Substitutions in a minibinder against a Roseivivax DUF4376 protein

The target was a DUF4376 domain-containing protein from an unclassified Roseivivax, possibly a single domain of it.

Target sequence: MITVERAPEQKAKAAAQVATDVNARITLERDRRLASGASFNVIGIADPVPLTGRPSDQTVYLALLMQAQALKAALNDTATITLRDGANHIHELTPDQVLQLIGQGQAWFEAVMVTSWAMKDGTAPFEAGPPDDLTDDAHWPPVFPASMAQAAGRFQRATT

Starting binder sequence: MITKEIVKNLGENFFPPKPFEKAYKKFMKKESKKLGKKVKIEEVSLSDFLSFLEDFLKDYYSR

Backbone model:
Amino acid sequence: MITVERAPEQKAKAAAQVATDVNARITLERDRRLASGASFNVIGIADPVPLTGRPSDQTVYLALLMQAQALKAALNDTATITLRDGANHIHELTPDQVLQLIGQGQAWFEAVMVTSWAMKDGTAPFEAGPPDDLTDDAHWPPVFPASMAQAAGRFQRATT
Amino acid sequence: MITKEIVKNLGENFFPPKPFEKAYKKFMKKESKKLGKKVKIEEVSLSDFLSFLEDFLKDYYSR
Repeated sequence: MITVERAPEQKAKAAAQVATDVNARITLERDRRLASGASFNVIGIADPVPLTGRPSDQTVYLALLMQAQALKAALNDTATITLRDGANHIHELTPDQVLQLIGQGQAWFEAVMVTSWAMKDGTAPFEAGPPDDLTDDAHWPPVFPASMAQAAGRFQRATT
Repeated sequence: MITKEIVKNLGENFFPPKPFEKAYKKFMKKESKKLGKKVKIEEVSLSDFLSFLEDFLKDYYSR
């Protein structure tokens, strides 16, 4: 064989770099989508409630979740918790409404994360590798409630 | 005050239950070692528990 002594090693380094670059692009698109957030239906509220998902937003949601949990544990179903949504509308939410809203937000967050892992790891539905267009909404969990998601996209529910 | 019931509910309804339970046990073990006694969840400040939750999310979802 008349090749450069390190040809297989150089090819392996190049392939490793390409995989790292794609994974970085997946992470960037994922984090952009997490920060933009999604909207959720809450029983007792007519319009979907938008939540953004920046790290500082997540800290607030954790605090509200703990407050709602404490009220539920105290059997207080009528006290309200103030939440400013992603469109800057103020809501006075019951503990059940907070749990429902934050629970859906966490489920959505997990679905986005799992999607990014499937792209990186080459697991279903990305066995052939990550999509060519990472920005195509069809690859990611919907950002609107299921009835609107059916009208706007083809993803009815993130798999768990 | 953080209670055992709140922790149970978080693991059952809001976070991945197996990774969360594992992380929670590790957190409580670390707190007990730091203080030299078995620490009950009710003795953990809300601030310390929120920090644990933030760390759990960061670590679990950083992959």

All structures and binding outcomes described here were computed, and none was measured.

The first variant, L35K in the binder's second helix, scored below the starting design. Neither could be placed reliably on the target, so no contact explained the cost of trading a hydrophobic side chain for a charged one. The starting design remained the reference, meaning the best design so far, on which each new variant was built.

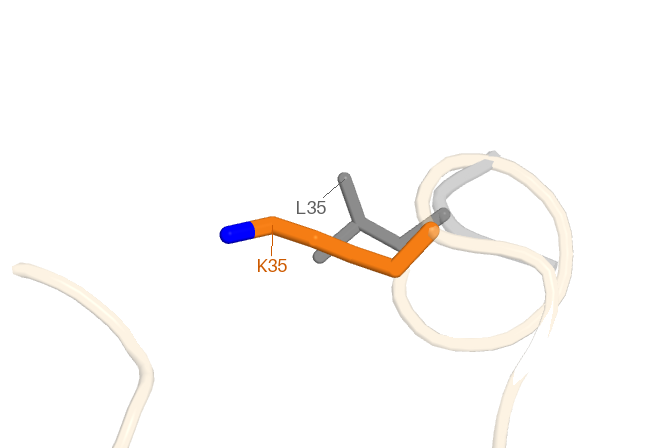
L35K, with the old binder laid onto the new pose and no target residue near enough to draw; in close-ups, old side chains are gray, new ones orange and target residues blue. Only one of the repeated predictions is pictured each time, with dashes for its possible hydrogen bonds; the text goes by what most predictions agree on, which may be fewer bonds.

N9S/F14V, in the first helix, was predicted to be damaging. Both side chains became smaller, but the binding mode remained uncertain and their effects could not be separated.

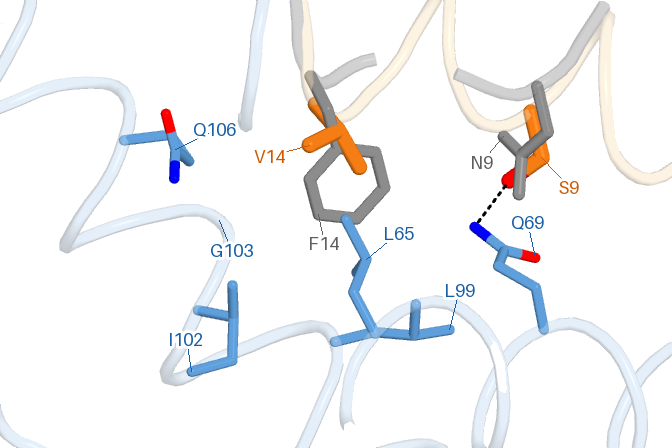
N9S/F14V with target residues L65, Q69, L99, I102, G103 and Q106.

E54M, in the third helix, left the score about level and was not retained. Replacing the carboxylate with a nonpolar side chain did not settle the pose, so this said little about what the position needed at an interface.

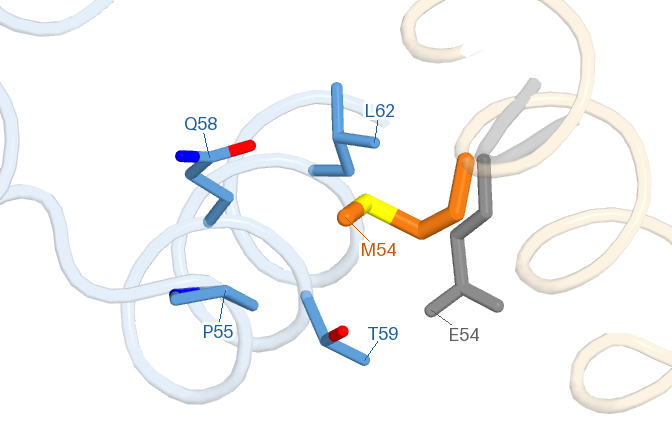
E54M with target residues P55, Q58, T59 and L62.

L10R/L57Y was inferior by the score. It exchanged leucines in the first and third helices for a cation and a bulky aromatic, but neither could be singled out, and the model offered no dependable contacts.

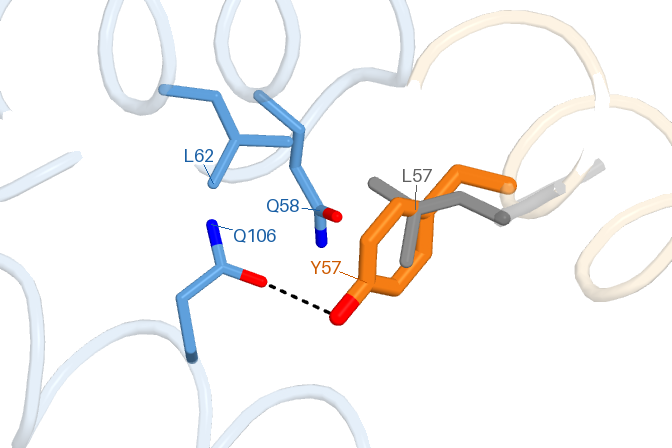
L57Y with target residues Q58, L62 and Q106.

L57A was less likely to bind, by the model. Shortening this side chain to a methyl group may have removed useful surface, although the complex was too poorly defined to show where.

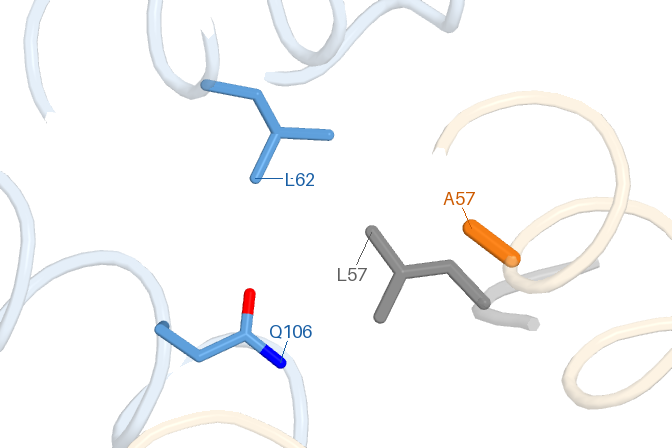
L57A with target residues L62 and Q106.

L53I/E54D scored below the reference. These third-helix substitutions preserved hydrophobicity and charge, yet both introduced residues that generally favor helices less. With the pose unresolved, that explanation remained conjecture.

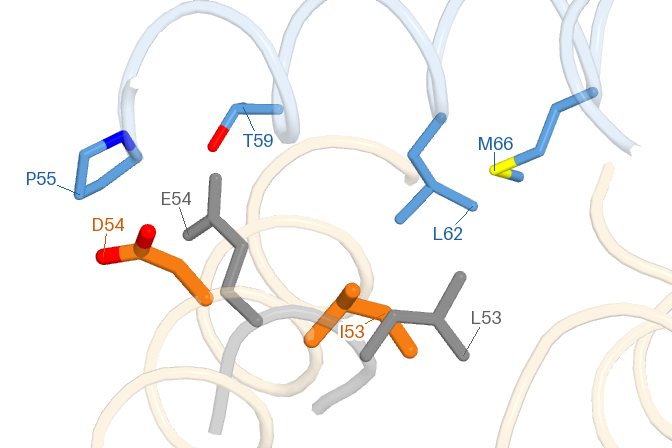
L53I/E54D with target residues P55, T59, L62 and M66.

I6D, in the first helix, was predicted to be tolerated, with no clear gain, and was set aside. The binder lacked a well-defined placement with either residue, so this was weak evidence that the target accepted an acid there.

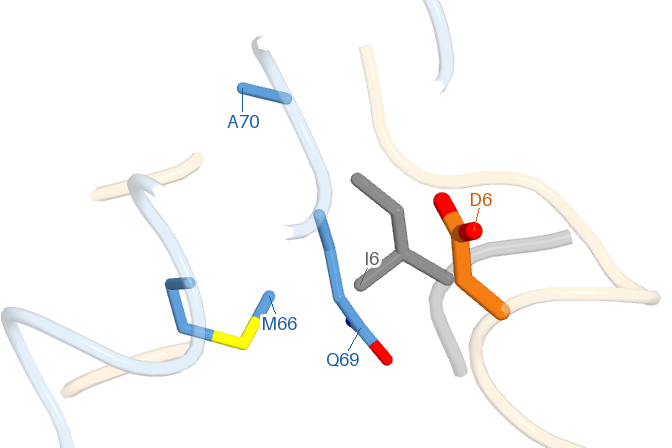
I6D with target residues M66, Q69 and A70.

L10F was expected to enhance affinity and became the reference. The binder now adopted a credible pose, with F10 of its first helix resting against target L65 and M66. The larger ring probably helped to seat the helix on this hydrophobic patch.

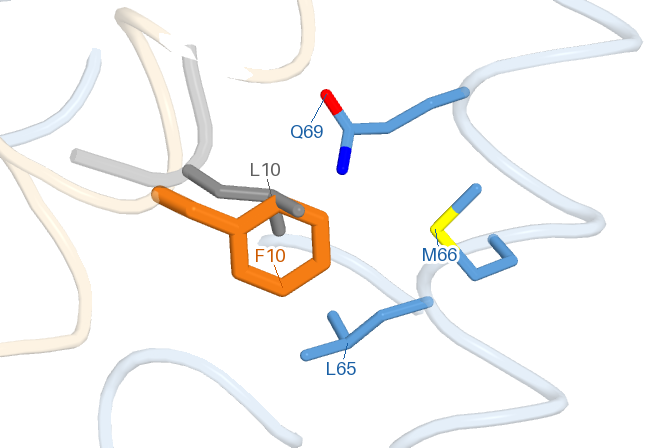
L10F with target residues L65, M66 and Q69.

E5Y scored far below the new reference. Binder E5, in the first helix, had made no consistent contact with the target, yet with tyrosine the pose became uncertain again. The contacts did not account for so large a loss.

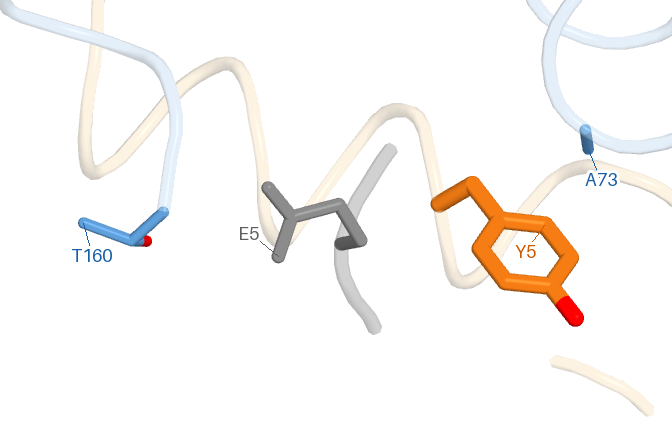
E5Y, with the variant laid onto the earlier design's pose, and target residues A73 and T160.

E12L/F14H was predicted to be severely damaging. In the first helix, E12 had had no stable partner, whereas F14 had lain against target L65, G103, Q106 and F155. The variant could no longer be positioned reliably. A more polar histidine may have suited that largely nonpolar site poorly, though E12L could also have contributed.

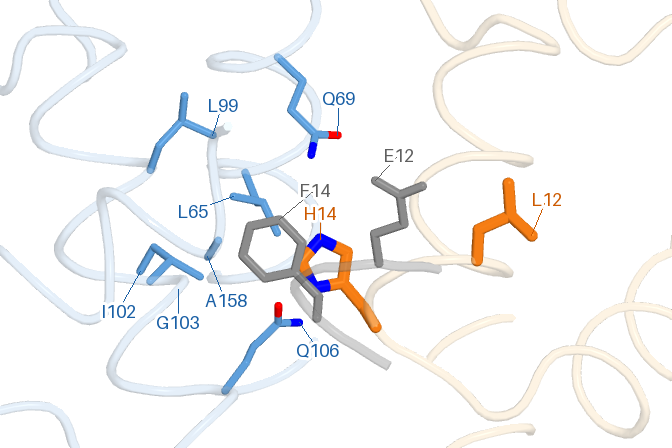
E12L/F14H with target residues L65, Q69, L99, I102, G103, Q106 and A158.

L57Q was far superior by the score and was carried forward alongside F10. The leucine, in the third helix, had simply leaned on target Q58. Glutamine formed hydrogen bonds to target Q58 and Q106 and also contacted F109. Its amide, which can both donate and accept hydrogen bonds, appeared to match the flanking glutamines in a way that neither leucine nor alanine could.

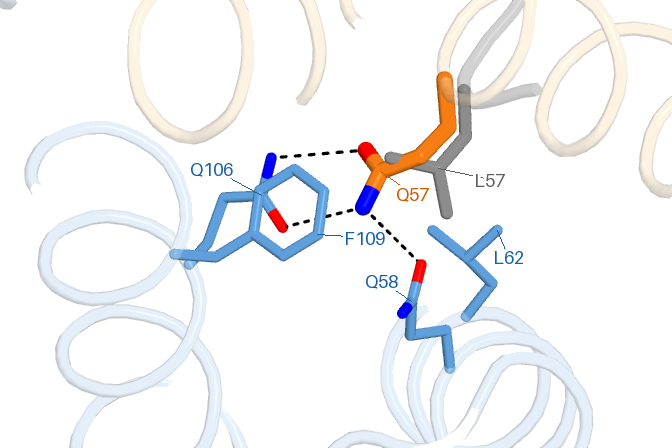
L57Q with target residues Q58, L62, Q106 and F109.

I6Q/Q57Y was expected to reduce affinity sharply. Binder Q6 kept the isoleucine's contact with target Q69 and added a hydrogen bond to the backbone of M66. Binder Y57 touched target Q58 and F109 but lost the hydrogen bonds to Q58 and Q106, while binder Y61 gained one to Q106. Losing the amide at position 57 was a plausible cause, although I6Q was not tested alone.

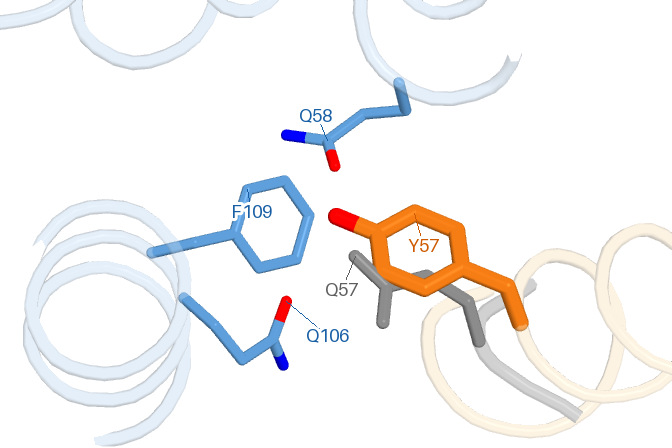
Q57Y with target residues Q58, Q106 and F109.

F10I/R63E was much more likely to bind, by the model, and replaced the reference. Binder I10 stayed against target M66 but left L65. At the binder's C-terminus, R63 had lain against target W117, with backbone hydrogen bonds to R30 and W117; E63 instead made backbone hydrogen bonds to R30 and K120. Elsewhere, binder I6 reached target A73 and binder F14 reached L62 and I102, while binder I2 lost contact with target M66 and binder N9 lost its hydrogen bond to Q69. The smaller isoleucine may have let the first helix resettle, and glutamate may have suited the basic target residues nearby, but neither effect was isolated.

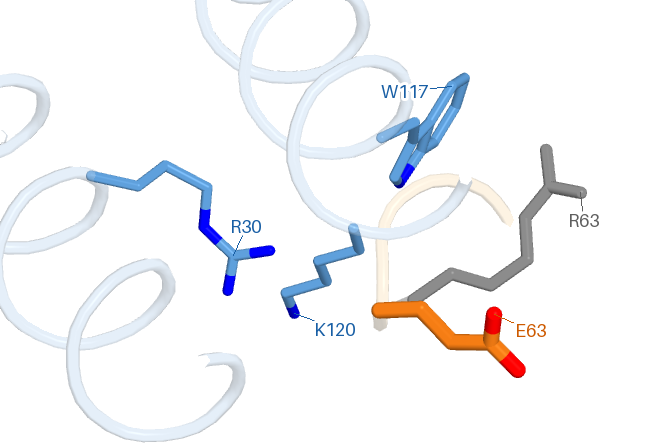
R63E with target residues R30, W117 and K120.

E54Q was markedly inferior by the score. Binder E54 had both touched and hydrogen-bonded to target T59. Glutamine touched T59 and L62 without that bond, and the binder's I6 and L50 lost target M66, while its L53 lost L62. The carboxylate, a stronger acceptor for the threonine hydroxyl, thus seemed to hold the third helix in place. E54M had presumably been neutral because there was then no settled interface to disturb.

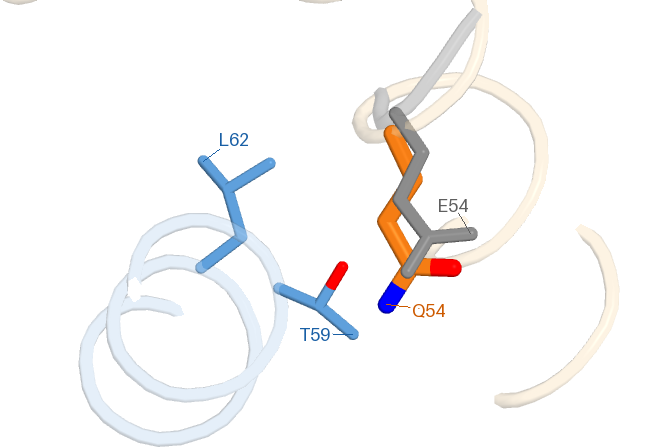
E54Q with target residues T59 and L62.

Y61R scored far below the reference. Near the end of the third helix, the tyrosine had nestled among target F109, E110, M113 and W117 and hydrogen-bonded to E110. With arginine, the model no longer found a trustworthy pose. Although arginine could in principle pair with E110, it was probably a poor replacement for a ring in these aromatic and hydrophobic surroundings.

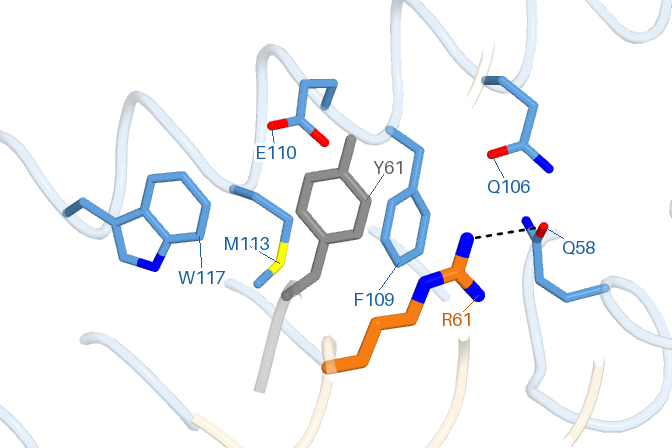
Y61R with target residues Q58, Q106, F109, E110, M113 and W117.

L46K/E63R was predicted to be advantageous and was adopted as the reference. In the third helix, L46 had pressed against target M66, which K46 only grazed. The restored R63 again lay against target W117, exchanging the backbone hydrogen bonds to R30 and K120 for one to W117. Binder N9 regained its hydrogen bond to target Q69 and binder I10 reached L65, whereas binder I6 lost M66. The gain could not be assigned to either substitution, but it showed that a high score did not require glutamate at position 63.

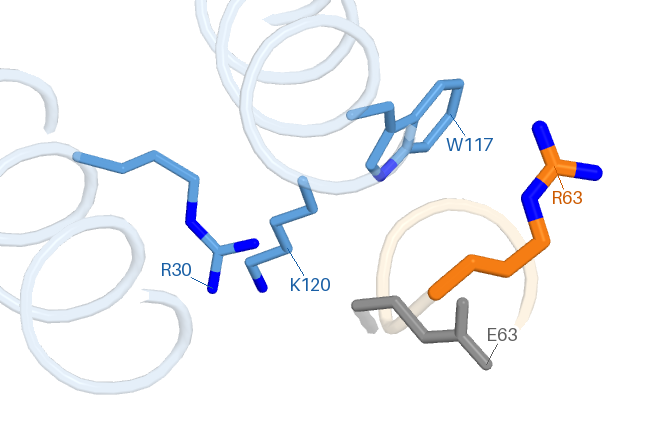
E63R with target residues R30, W117 and K120.

F14L was less likely to bind, by the model, and was rejected. The phenylalanine had contacted target L65, L99, I102 and G103; leucine kept L65 but otherwise shifted to Q106 and F155. Binder N13 also met target F155, while the binder's I6 lost target A73 and its L53 lost L62. Hydrophobicity alone therefore seemed insufficient. The full phenyl ring probably filled the site best, consistent with the poorer scores of the paired variants containing valine or histidine here.

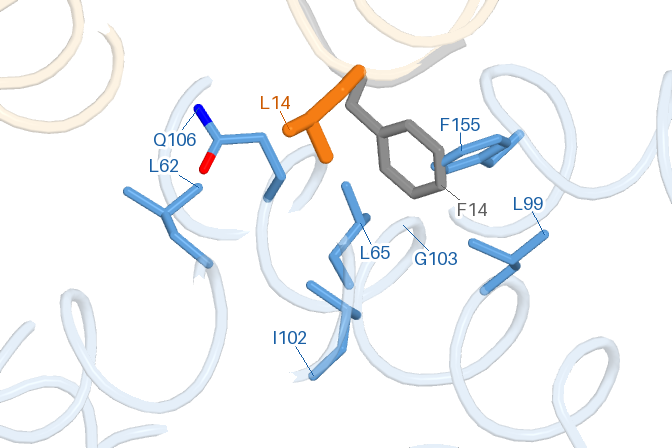
F14L with target residues L62, L65, L99, I102, G103, Q106 and F155.

The best design overall was the one obtained with L46K/E63R, which differed from the start by L10I/L46K/L57Q. It scored far above the starting design, and its interface was predicted with confidence.

Final binder sequence: MITKEIVKNIGENFFPPKPFEKAYKKFMKKESKKLGKKVKIEEVSKSDFLSFLEDFQKDYYSR

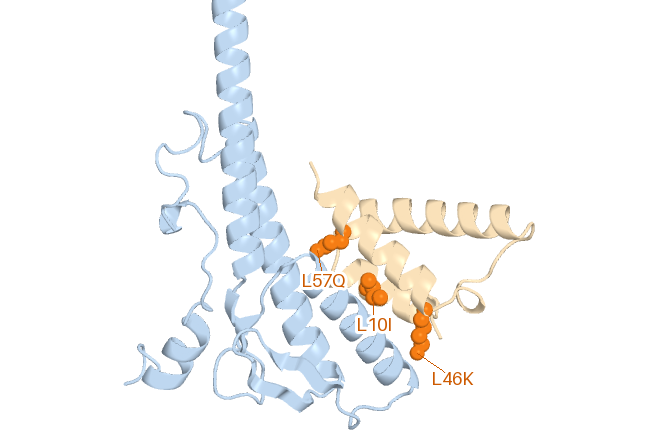
The whole final complex, with the target pale blue, the binder pale orange and side chains that differ from the start shown as orange spheres.

The predictions favored a binder that covered the hydrophobic faces of the target's helices and met their polar groups with matched partners. In the binder's first helix, this meant phenylalanine at position 14 against target L65, L99, I102 and G103, and a hydrophobic residue at position 10, finally isoleucine, against L65 and Q69. Binder I6 covered target Q69, A70 and A73, N9 hydrogen-bonded to Q69, and the loop residue F15 lay against Q106. In the third helix, binder F49, L50 and L53 together covered target L62, A63 and M66, although their individual importance was not established.

The clearest predicted preferences in that helix were glutamate at position 54 for target T59, glutamine at 57 for target Q58 and Q106, and tyrosine at 61 for target F109, E110, M113 and W117. Binder R63 lay against target W117, but the preferred charge there remained unresolved. The predictions disfavored shrinking F14, neutralizing E54 in the docked binder, replacing the amide at position 57 and exchanging the ring of Y61 for arginine. They also argued against tyrosine at position 5, even though the glutamate it replaced had made no lasting contact with the target.